# Mutating a minibinder against sigma-70 region 4

The target was region 4 of sigma-70 from Sphingopyxis. In bacteria, this part of the sigma factor typically recognizes the −35 element of promoters.

Target sequence: MRRRDLSKVSDEDAERRMRIALSKMSARQGDILFAIRFDKTPFDELAARHGITVEEVTEDFARALGIWSRCLHARLPWLVWPWL

The site was mostly helical, with some loop, and mixed nonpolar side chains with charged ones. Facing it was a 93-residue minibinder.

Starting binder: SIPEEFKDRFKKVKREKLDILEEFKSNGISEEKYEQAENMFDKVTDVFEDAIDDFFDENADIMSDEDLEDVFEEILEEYIDIFKDILEQIIIQ

Modelled complex:
Amino acid sequence: MRRRDLSKVSDEDAERRMRIALSKMSARQGDILFAIRFDKTPFDELAARHGITVEEVTEDFARALGIWSRCLHARLPWLVWPWL
Amino acid sequence: SIPEEFKDRFKKVKREKLDILEEFKSNGISEEKYEQAENMFDKVTDVFEDAIDDFFDENADIMSDEDLEDVFEEILEEYIDIFKDILEQIIIQ
Repeated sequence: MRRRDLSKVSDEDAERRMRIALSKMSARQGDILFAIRFDKTPFDELAARHGITVEEVTEDFARALGIWSRCLHARLPWLVWPWL
Repeated sequence: SIPEEFKDRFKKVKREKLDILEEFKSNGISEEKYEQAENMFDKVTDVFEDAIDDFFDENADIMSDEDLEDVFEEILEEYIDIFKDILEQIIIQ
């Protein structure tokens, strides 16, 4: 019963959700999201890397997080993202 | 739309993290670092408030209370982890 809720997704389903999320964000947003979350990259470095301000890094990170969060917590992953 | 209990729990965590940021400010971090961290935290908070609202709107009438609780705790843990990233990558480094 509880296995049908999306809170406990298989590794394969999690990977699919990640790919959908990445397809909905820009390359810059994706790089910024993963650099902050997984590589612990300083915001100043990301600003320099992309030729943008730290404020723009902040905006890109927040937007990427929104896309990421919706994909991970959506009830049915194939229903959420064609229209967002 | 979300049950008041969950909204209150999120607000308490948000307040705790804001208090920590203000403590760093009072202890002499640069205005630039404080503004960067506070701005990022505000934006992240907006993202998570929206994500929580969307989650409950989609699932509250079809998931058990136990499963709703489990997913809310996952969302809350992610929010807390992002706050740790903000501290580590903007203020502490």

Every structure and every effect on binding that follows came from evaluating computer models of the interface, and none was measured.

At the start, the binder's second helix lay along the target from V54 to R70, while its third helix reached the target's R2, H73 and the stretch from I36 to F43. A script chose the mutations, making each candidate from the best design so far, the incumbent. Mutations were carried forward only when a candidate displaced it.

## D67->W and E78->N

We began on the binder's third helix, where D67 had no lasting contact and E78 only brushed the target's L65, W68 and H73. The candidate ranked far worse than the start. The model could no longer place the binder reliably, leaving no contacts to interpret and no way to divide the blame.

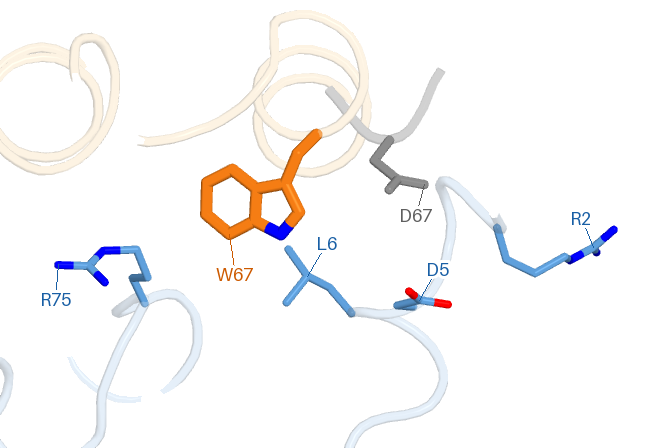
Binder mutation D67->W is shown with target R2, D5, L6 and R75, with the old side chain gray, the new one orange and target residues blue. These views use one predicted model apiece and draw its polar contacts as dashes; a bond that most other predictions lack is treated as absent in the text.

## N39->S and F55->L

On the second helix, N39 hydrogen-bonded to the target's E55, and F55 grazed its H73. The prediction was essentially unchanged. S39 only skimmed target T58, L55 had no regular partner, and binder V71 picked up target R75. Neither original contact seemed indispensable.

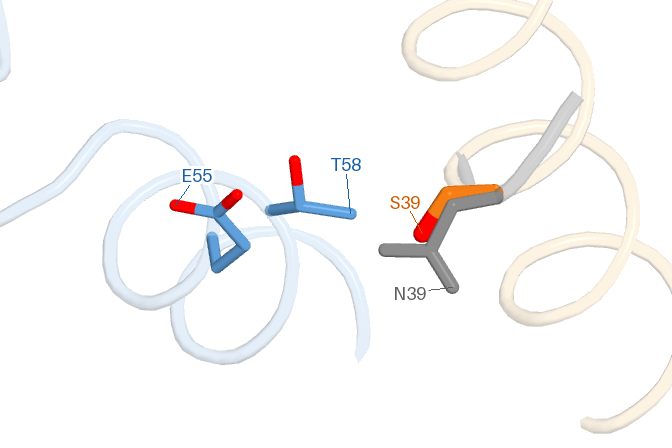
A close-up shows binder N39->S beside target E55 and T58.

## V71->T and Q89->L

In the third helix, V71 had slight contact with target H73. Q89 lay against the target's I36, K40 and F43, hydrogen-bonding to the I36 backbone.

This pair came out ahead in the prediction and became the incumbent. T71 rested against H73, L89 kept the same neighbors without the hydrogen bond, and binder E88 met target K40. Leucine plausibly suited that largely nonpolar patch better than an amide did, although either mutation could have supplied the gain.

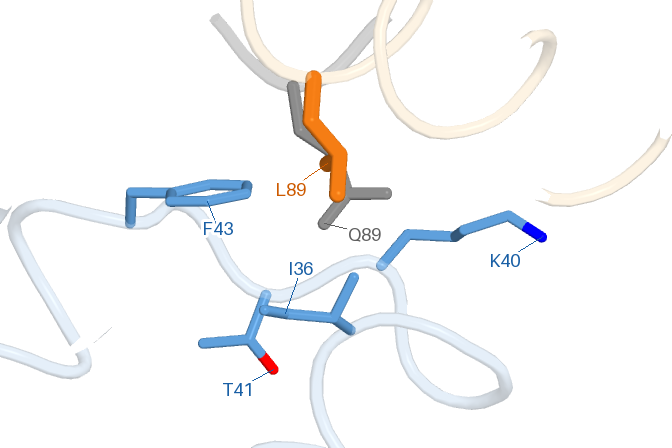
Binder Q89->L appears among target I36, K40, T41 and F43.

## D70->N and E78->R

Both acids sat on the binder's third helix. D70 lightly touched target R3, and E78 by now hydrogen-bonded to target H73. The result was expected to be a much weaker binder.

N70 had no stable contact, R78 merely brushed target L72 and H73, and binder L89 lost target I36. The missing hydrogen bond may have mattered, as may the added positive charge near an arginine-rich surface, but the mutations were not separated.

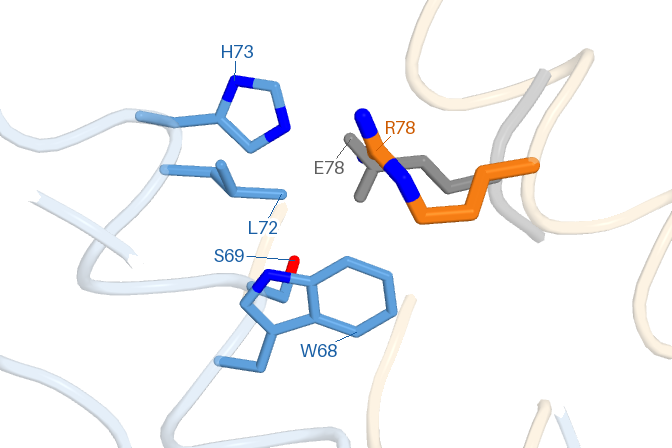
Binder E78->R is drawn with target W68, S69, L72 and H73.

## I75->M

The binder's I75, also on the third helix, leaned on target H73. With methionine there, the candidate ranked better and took over as incumbent.

M75 leaned on the same histidine, while binder E74 lost its contact with it. A flexible, unbranched chain may have fitted the ring more comfortably, though the contacts alone did not explain the gain.

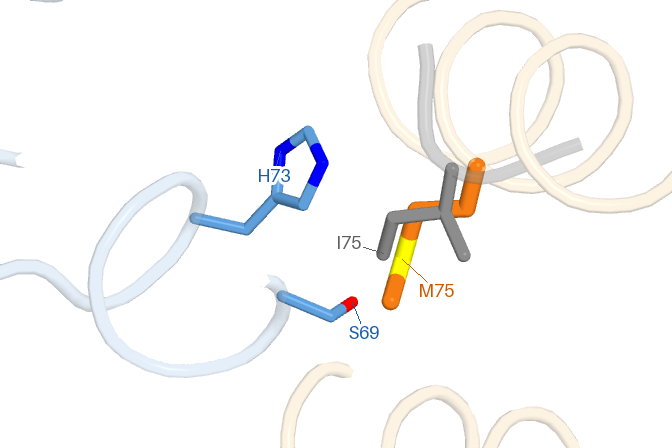
This view shows binder I75->M near target S69 and H73.

## E78->A

This candidate trimmed binder E78, the hydrogen-bond partner of target H73, to a methyl group. It fell far behind in the prediction, and no trustworthy bound arrangement emerged. Because the mutation stood alone, it pointed directly at the glutamate. Alanine favors helices, so the loss of reach and polar chemistry was a likelier cause than a weakened helix.

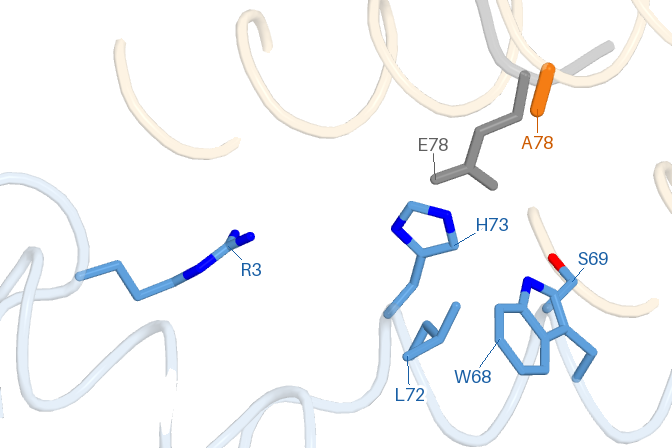
Binder E78->A is seen with target R3, W68, S69, L72 and H73.

## E77->H

One position earlier, binder E77 made no persistent contact with the target. Histidine left the ranking about where it was. It found no partner either, suggesting that this position lay outside the working interface.

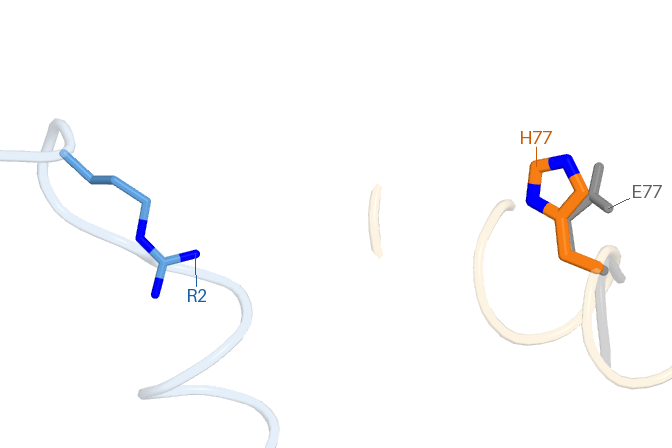
The close-up places binder E77->H alongside target R2.

## E77->V

The same unengaged glutamate was then exchanged for valine. Again the candidate ran level with the incumbent. V77 stayed clear of the target, and the salt bridge to target K40 passed from binder D85 to E88. Position 77 apparently tolerated quite different side chains.

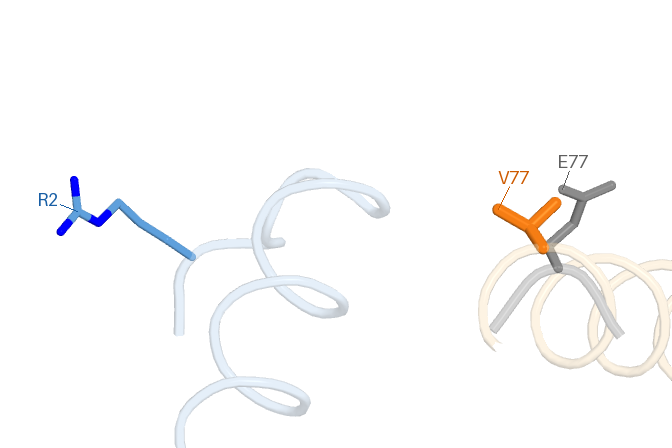
Binder E77->V is pictured with target R2.

## E78->S

Serine put a small polar group in place of binder E78 and its hydrogen bond to target H73. Predicted binding dropped sharply.

S78 held no contact. Elsewhere binder V47 met target G66 and binder D50 paired with target R70, while binder F48 and E88 lost their packing. Every replacement of E78 had now accompanied a large loss, suggesting that its length and carboxylate were needed together.

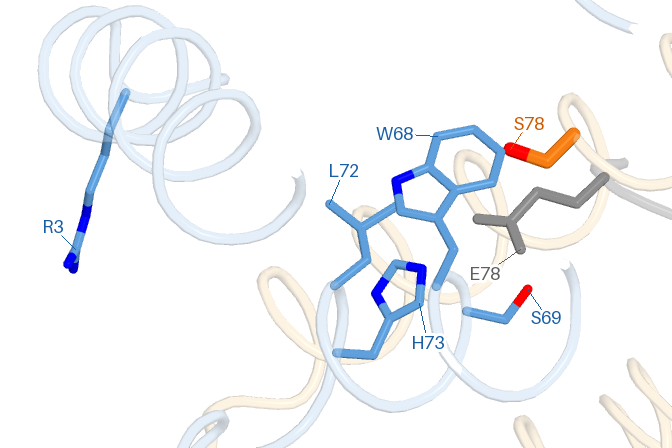
Target R3, W68, S69, L72 and H73 frame binder E78->S.

## D81->G

Binder D81, on the third helix, only grazed target R37. Removing its side chain made no real difference to the ranking. G81 had no steady partner, and binder E88 traded packing against target K40 for a salt bridge. The aspartate had probably contributed little.

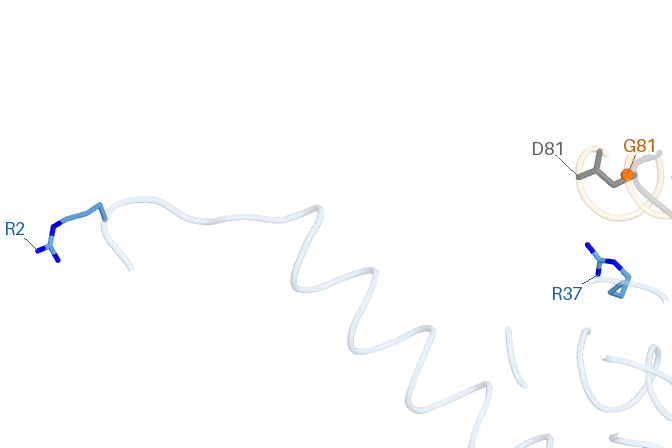
Binder D81->G is shown with target R2 and R37.

## N39->L and I82->H

Here the binder's N39 hydrogen-bonded to target E55, while I82, on the third helix, nestled against target R37, F61 and L65. The candidate was expected to be a weaker binder.

L39 lay against target E55 and T58. H82 hydrogen-bonded to R37 and kept L65 but lost F61, and binder V47 and F48 shifted off L65 toward target G66 and S69. That rearrangement may have cost more than the new bond repaid, though neither mutation was tested alone.

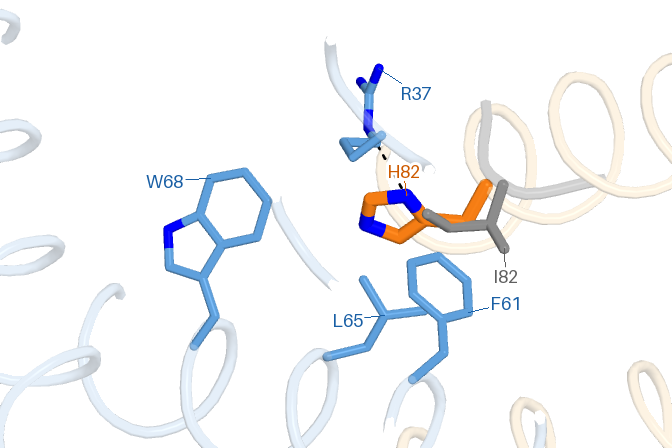
Binder I82->H sits among target R37, F61, L65 and W68.

## Q36->M and K43->Q

On the binder's second helix, Q36 skimmed target F43 and V54. K43 lay on target T58 and formed salt bridges with its E55 and E59. The pair ranked far worse, and the model gave no dependable placement. Glutamine could not form those salt bridges, but without a structure, and with two mutations, the cause remained open.

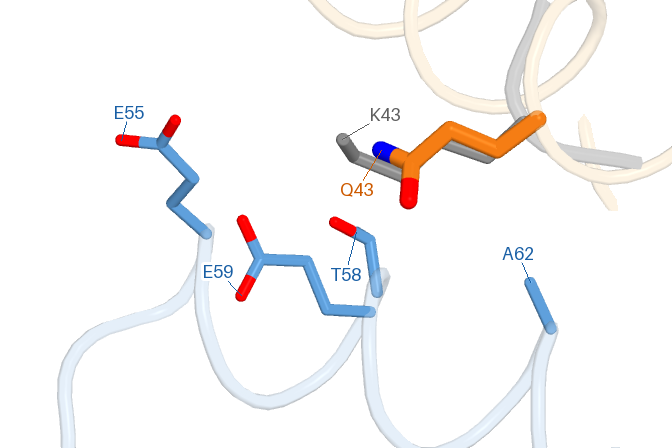
Binder K43->Q is drawn beside target E55, T58, E59 and A62.

## K43->V and M75->I

This candidate changed the same lysine, with its contacts to target E55, T58 and E59, and returned binder M75, which rested on target H73, to isoleucine. It came out far behind in the prediction, with no credible docked structure.

Isoleucine had supported an interface before, although it ranked below methionine. Suspicion therefore also fell on the short, branched valine, which is less comfortable in a helix, but its share was not isolated.

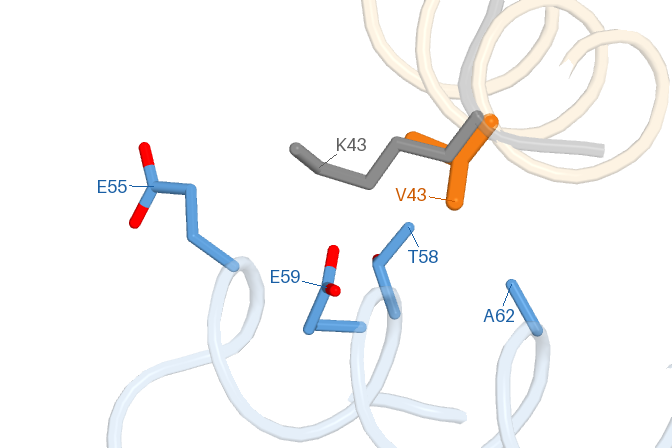
Binder K43->V appears with target E55, T58, E59 and A62.

## D81->T and L89->M

Back on the third helix, D81 brushed target R37, and L89 sat against target I36, K40 and F43. This was expected to be a considerably weaker binder.

T81 still brushed R37. M89 kept I36 and F43 but exchanged K40 for target T41, and binder E88 formed a salt bridge with K40. Since position 81 had tolerated glycine, methionine's shape was one suspect, though threonine could have strained the helix. These modest contact changes did not explain so large a drop.

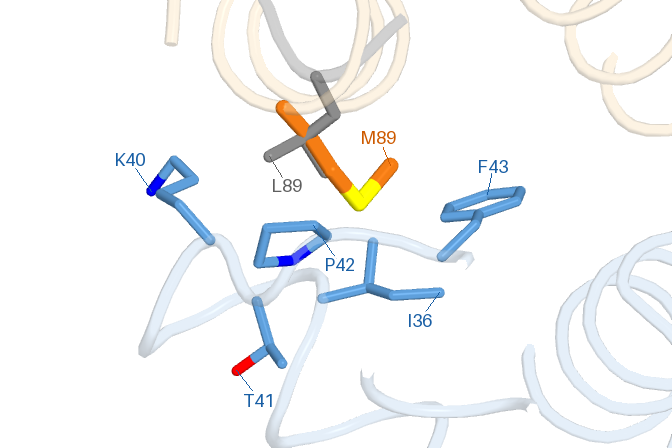
Binder L89->M is seen against target I36, K40, T41, P42 and F43.

## M40->A and A51->V

In the binder's second helix, M40 pressed against target F43, T58 and F61, whereas A51 scarcely reached target S69 and R70. The candidate ranked better and became the new incumbent.

A40 only skimmed F43 and T58, but V51 now packed against S69 and R70. Binder K33 gained a salt bridge to target D44, and binder Q36 and V44 settled onto target V54 and F61, respectively, although E88 lost its packing on target K40. Less bulk at one point and more at another may have seated the helix better. The credit belonged to the pair.

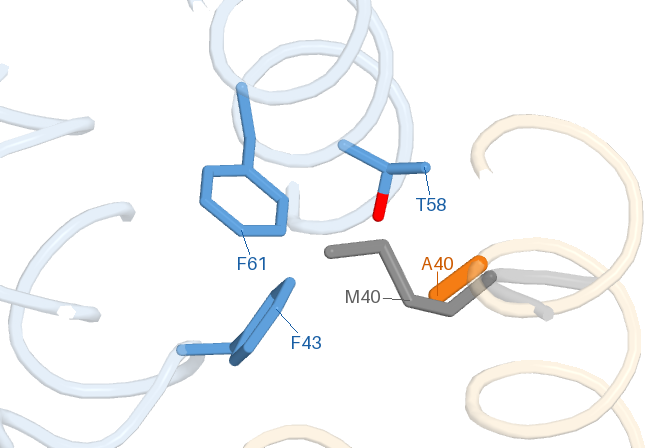
Binder M40->A is shown facing target F43, T58 and F61.

## E66->D and I82->N

On the third helix, E66 lay against target R2 in a salt bridge, and I82 contacted target R37, F61 and L65. The prediction hardly moved.

The shorter D66 lost R2, N82 retained only L65, and binder E78 came to rest on target H73. The contacts did not explain why these losses cost so little, but position 82 evidently could accept a polar residue in this setting.

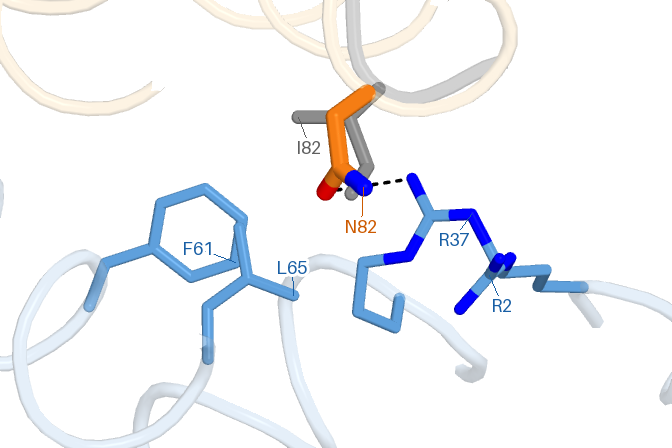
Binder I82->N is pictured with target R2, R37, F61 and L65.

## F48->I

Binder F48, on the second helix, made only glancing contact with target L65 and S69. The isoleucine candidate ranked about the same. I48 lay more firmly on L65, while binder E66 lost its packing on target R2. An aromatic ring seemed unnecessary here.

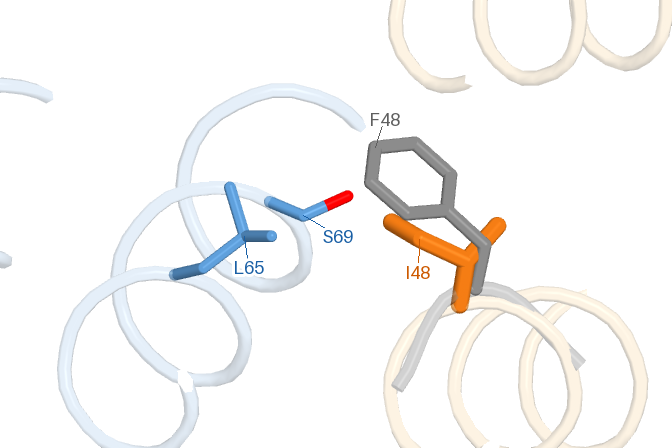
Target L65 and S69 accompany binder F48->I.

## K43->L and F48->Y

In this incumbent, binder K43 lay along target T58 and E59, with a salt bridge to E59, and F48 still grazed target L65 and S69. Changing both produced a tie in the prediction.

L43 covered T58, E59 and target A62, Y48 rested on S69, and binder E78 packed on target H73. So the lysine's charge was not essential in this setting. Leucine's nonpolar surface may have compensated where glutamine and valine had not, although the accompanying mutations and the incumbent both differed.

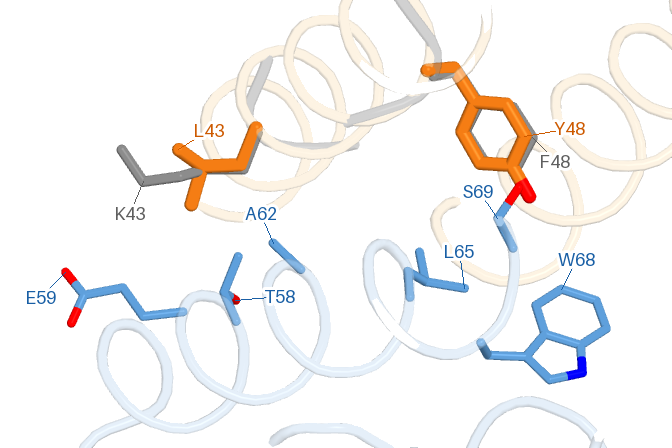
Binder K43->L and F48->Y are drawn with target T58, E59, A62, L65, W68 and S69.

## V47->Q and L89->H

Binder V47, on the second helix, sat on target A62 and L65. L89 by now contacted target I36 and K40 through F43, with a backbone-to-backbone hydrogen bond to F43. The candidate came out behind in the prediction.

Q47 kept A62 but left L65 for target R63. H89 hydrogen-bonded to the backbone of target I36 and D39, but lost T41, P42 and the bond to F43. Binder N39 and K43 gained polar contacts with target E55, while binder K33 and D85 lost salt bridges to target D44 and K40, respectively. Both mutations put polar groups on nonpolar patches, and the new hydrogen bonds probably did not repay the lost fit.

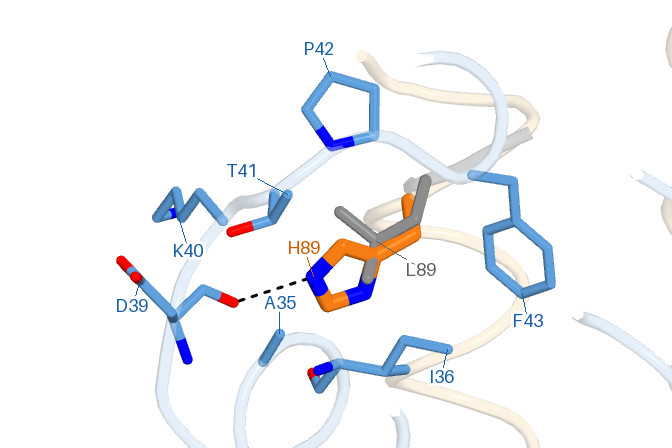
Binder L89->H is shown among target A35, I36, D39, K40, T41, P42 and F43.

## The design that remained

The best design overall was the incumbent established by M40->A and A51->V, which also carried V71->T, Q89->L and I75->M. It ranked far better than the start, and its interface was predicted with confidence.

Final binder: SIPEEFKDRFKKVKREKLDILEEFKSNGISEEKYEQAENAFDKVTDVFEDVIDDFFDENADIMSDEDLEDTFEEMLEEYIDIFKDILELIIIQ

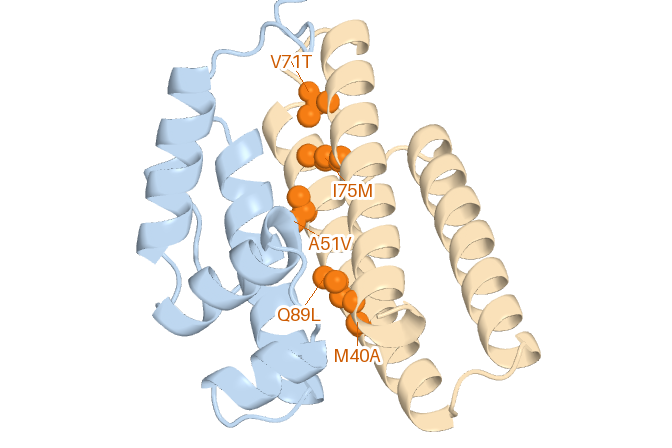
The whole final complex shows the target in pale blue, the binder in pale orange and the side chains that differ from the start as orange spheres.

## What this target wants

Along the binder's second helix, the predictions favored compact nonpolar side chains: V44 and V47 over the target's F61, A62 and L65, and V51 against its S69 and R70, paired with a small alanine at 40. Position 43, over target T58 and E59, accepted lysine or, alongside Y48, leucine.

On the third helix, they favored leucine at 89 against the target's I36 and K40 through F43, together with threonine at 71 and methionine at 75 beside target H73. The clearest preference was for glutamate at 78, even though it was not among the final model's firm contacts.

Complementary charges surrounded this packing. Binder K33 and K43 met target D44 and E59, while the binder's acids at 54, 66, 70, 74 and 85 met the target's R2, R4, R37, K40 and R70. Not all appeared essential, and binder positions 48, 77 and 81 also allowed some freedom.

Above all, the predictions argued against replacing E78. With less certainty, because those mutations came in pairs, they disfavored glutamine or valine at 43, glutamine at 47, histidine at 82, and methionine or histidine at 89.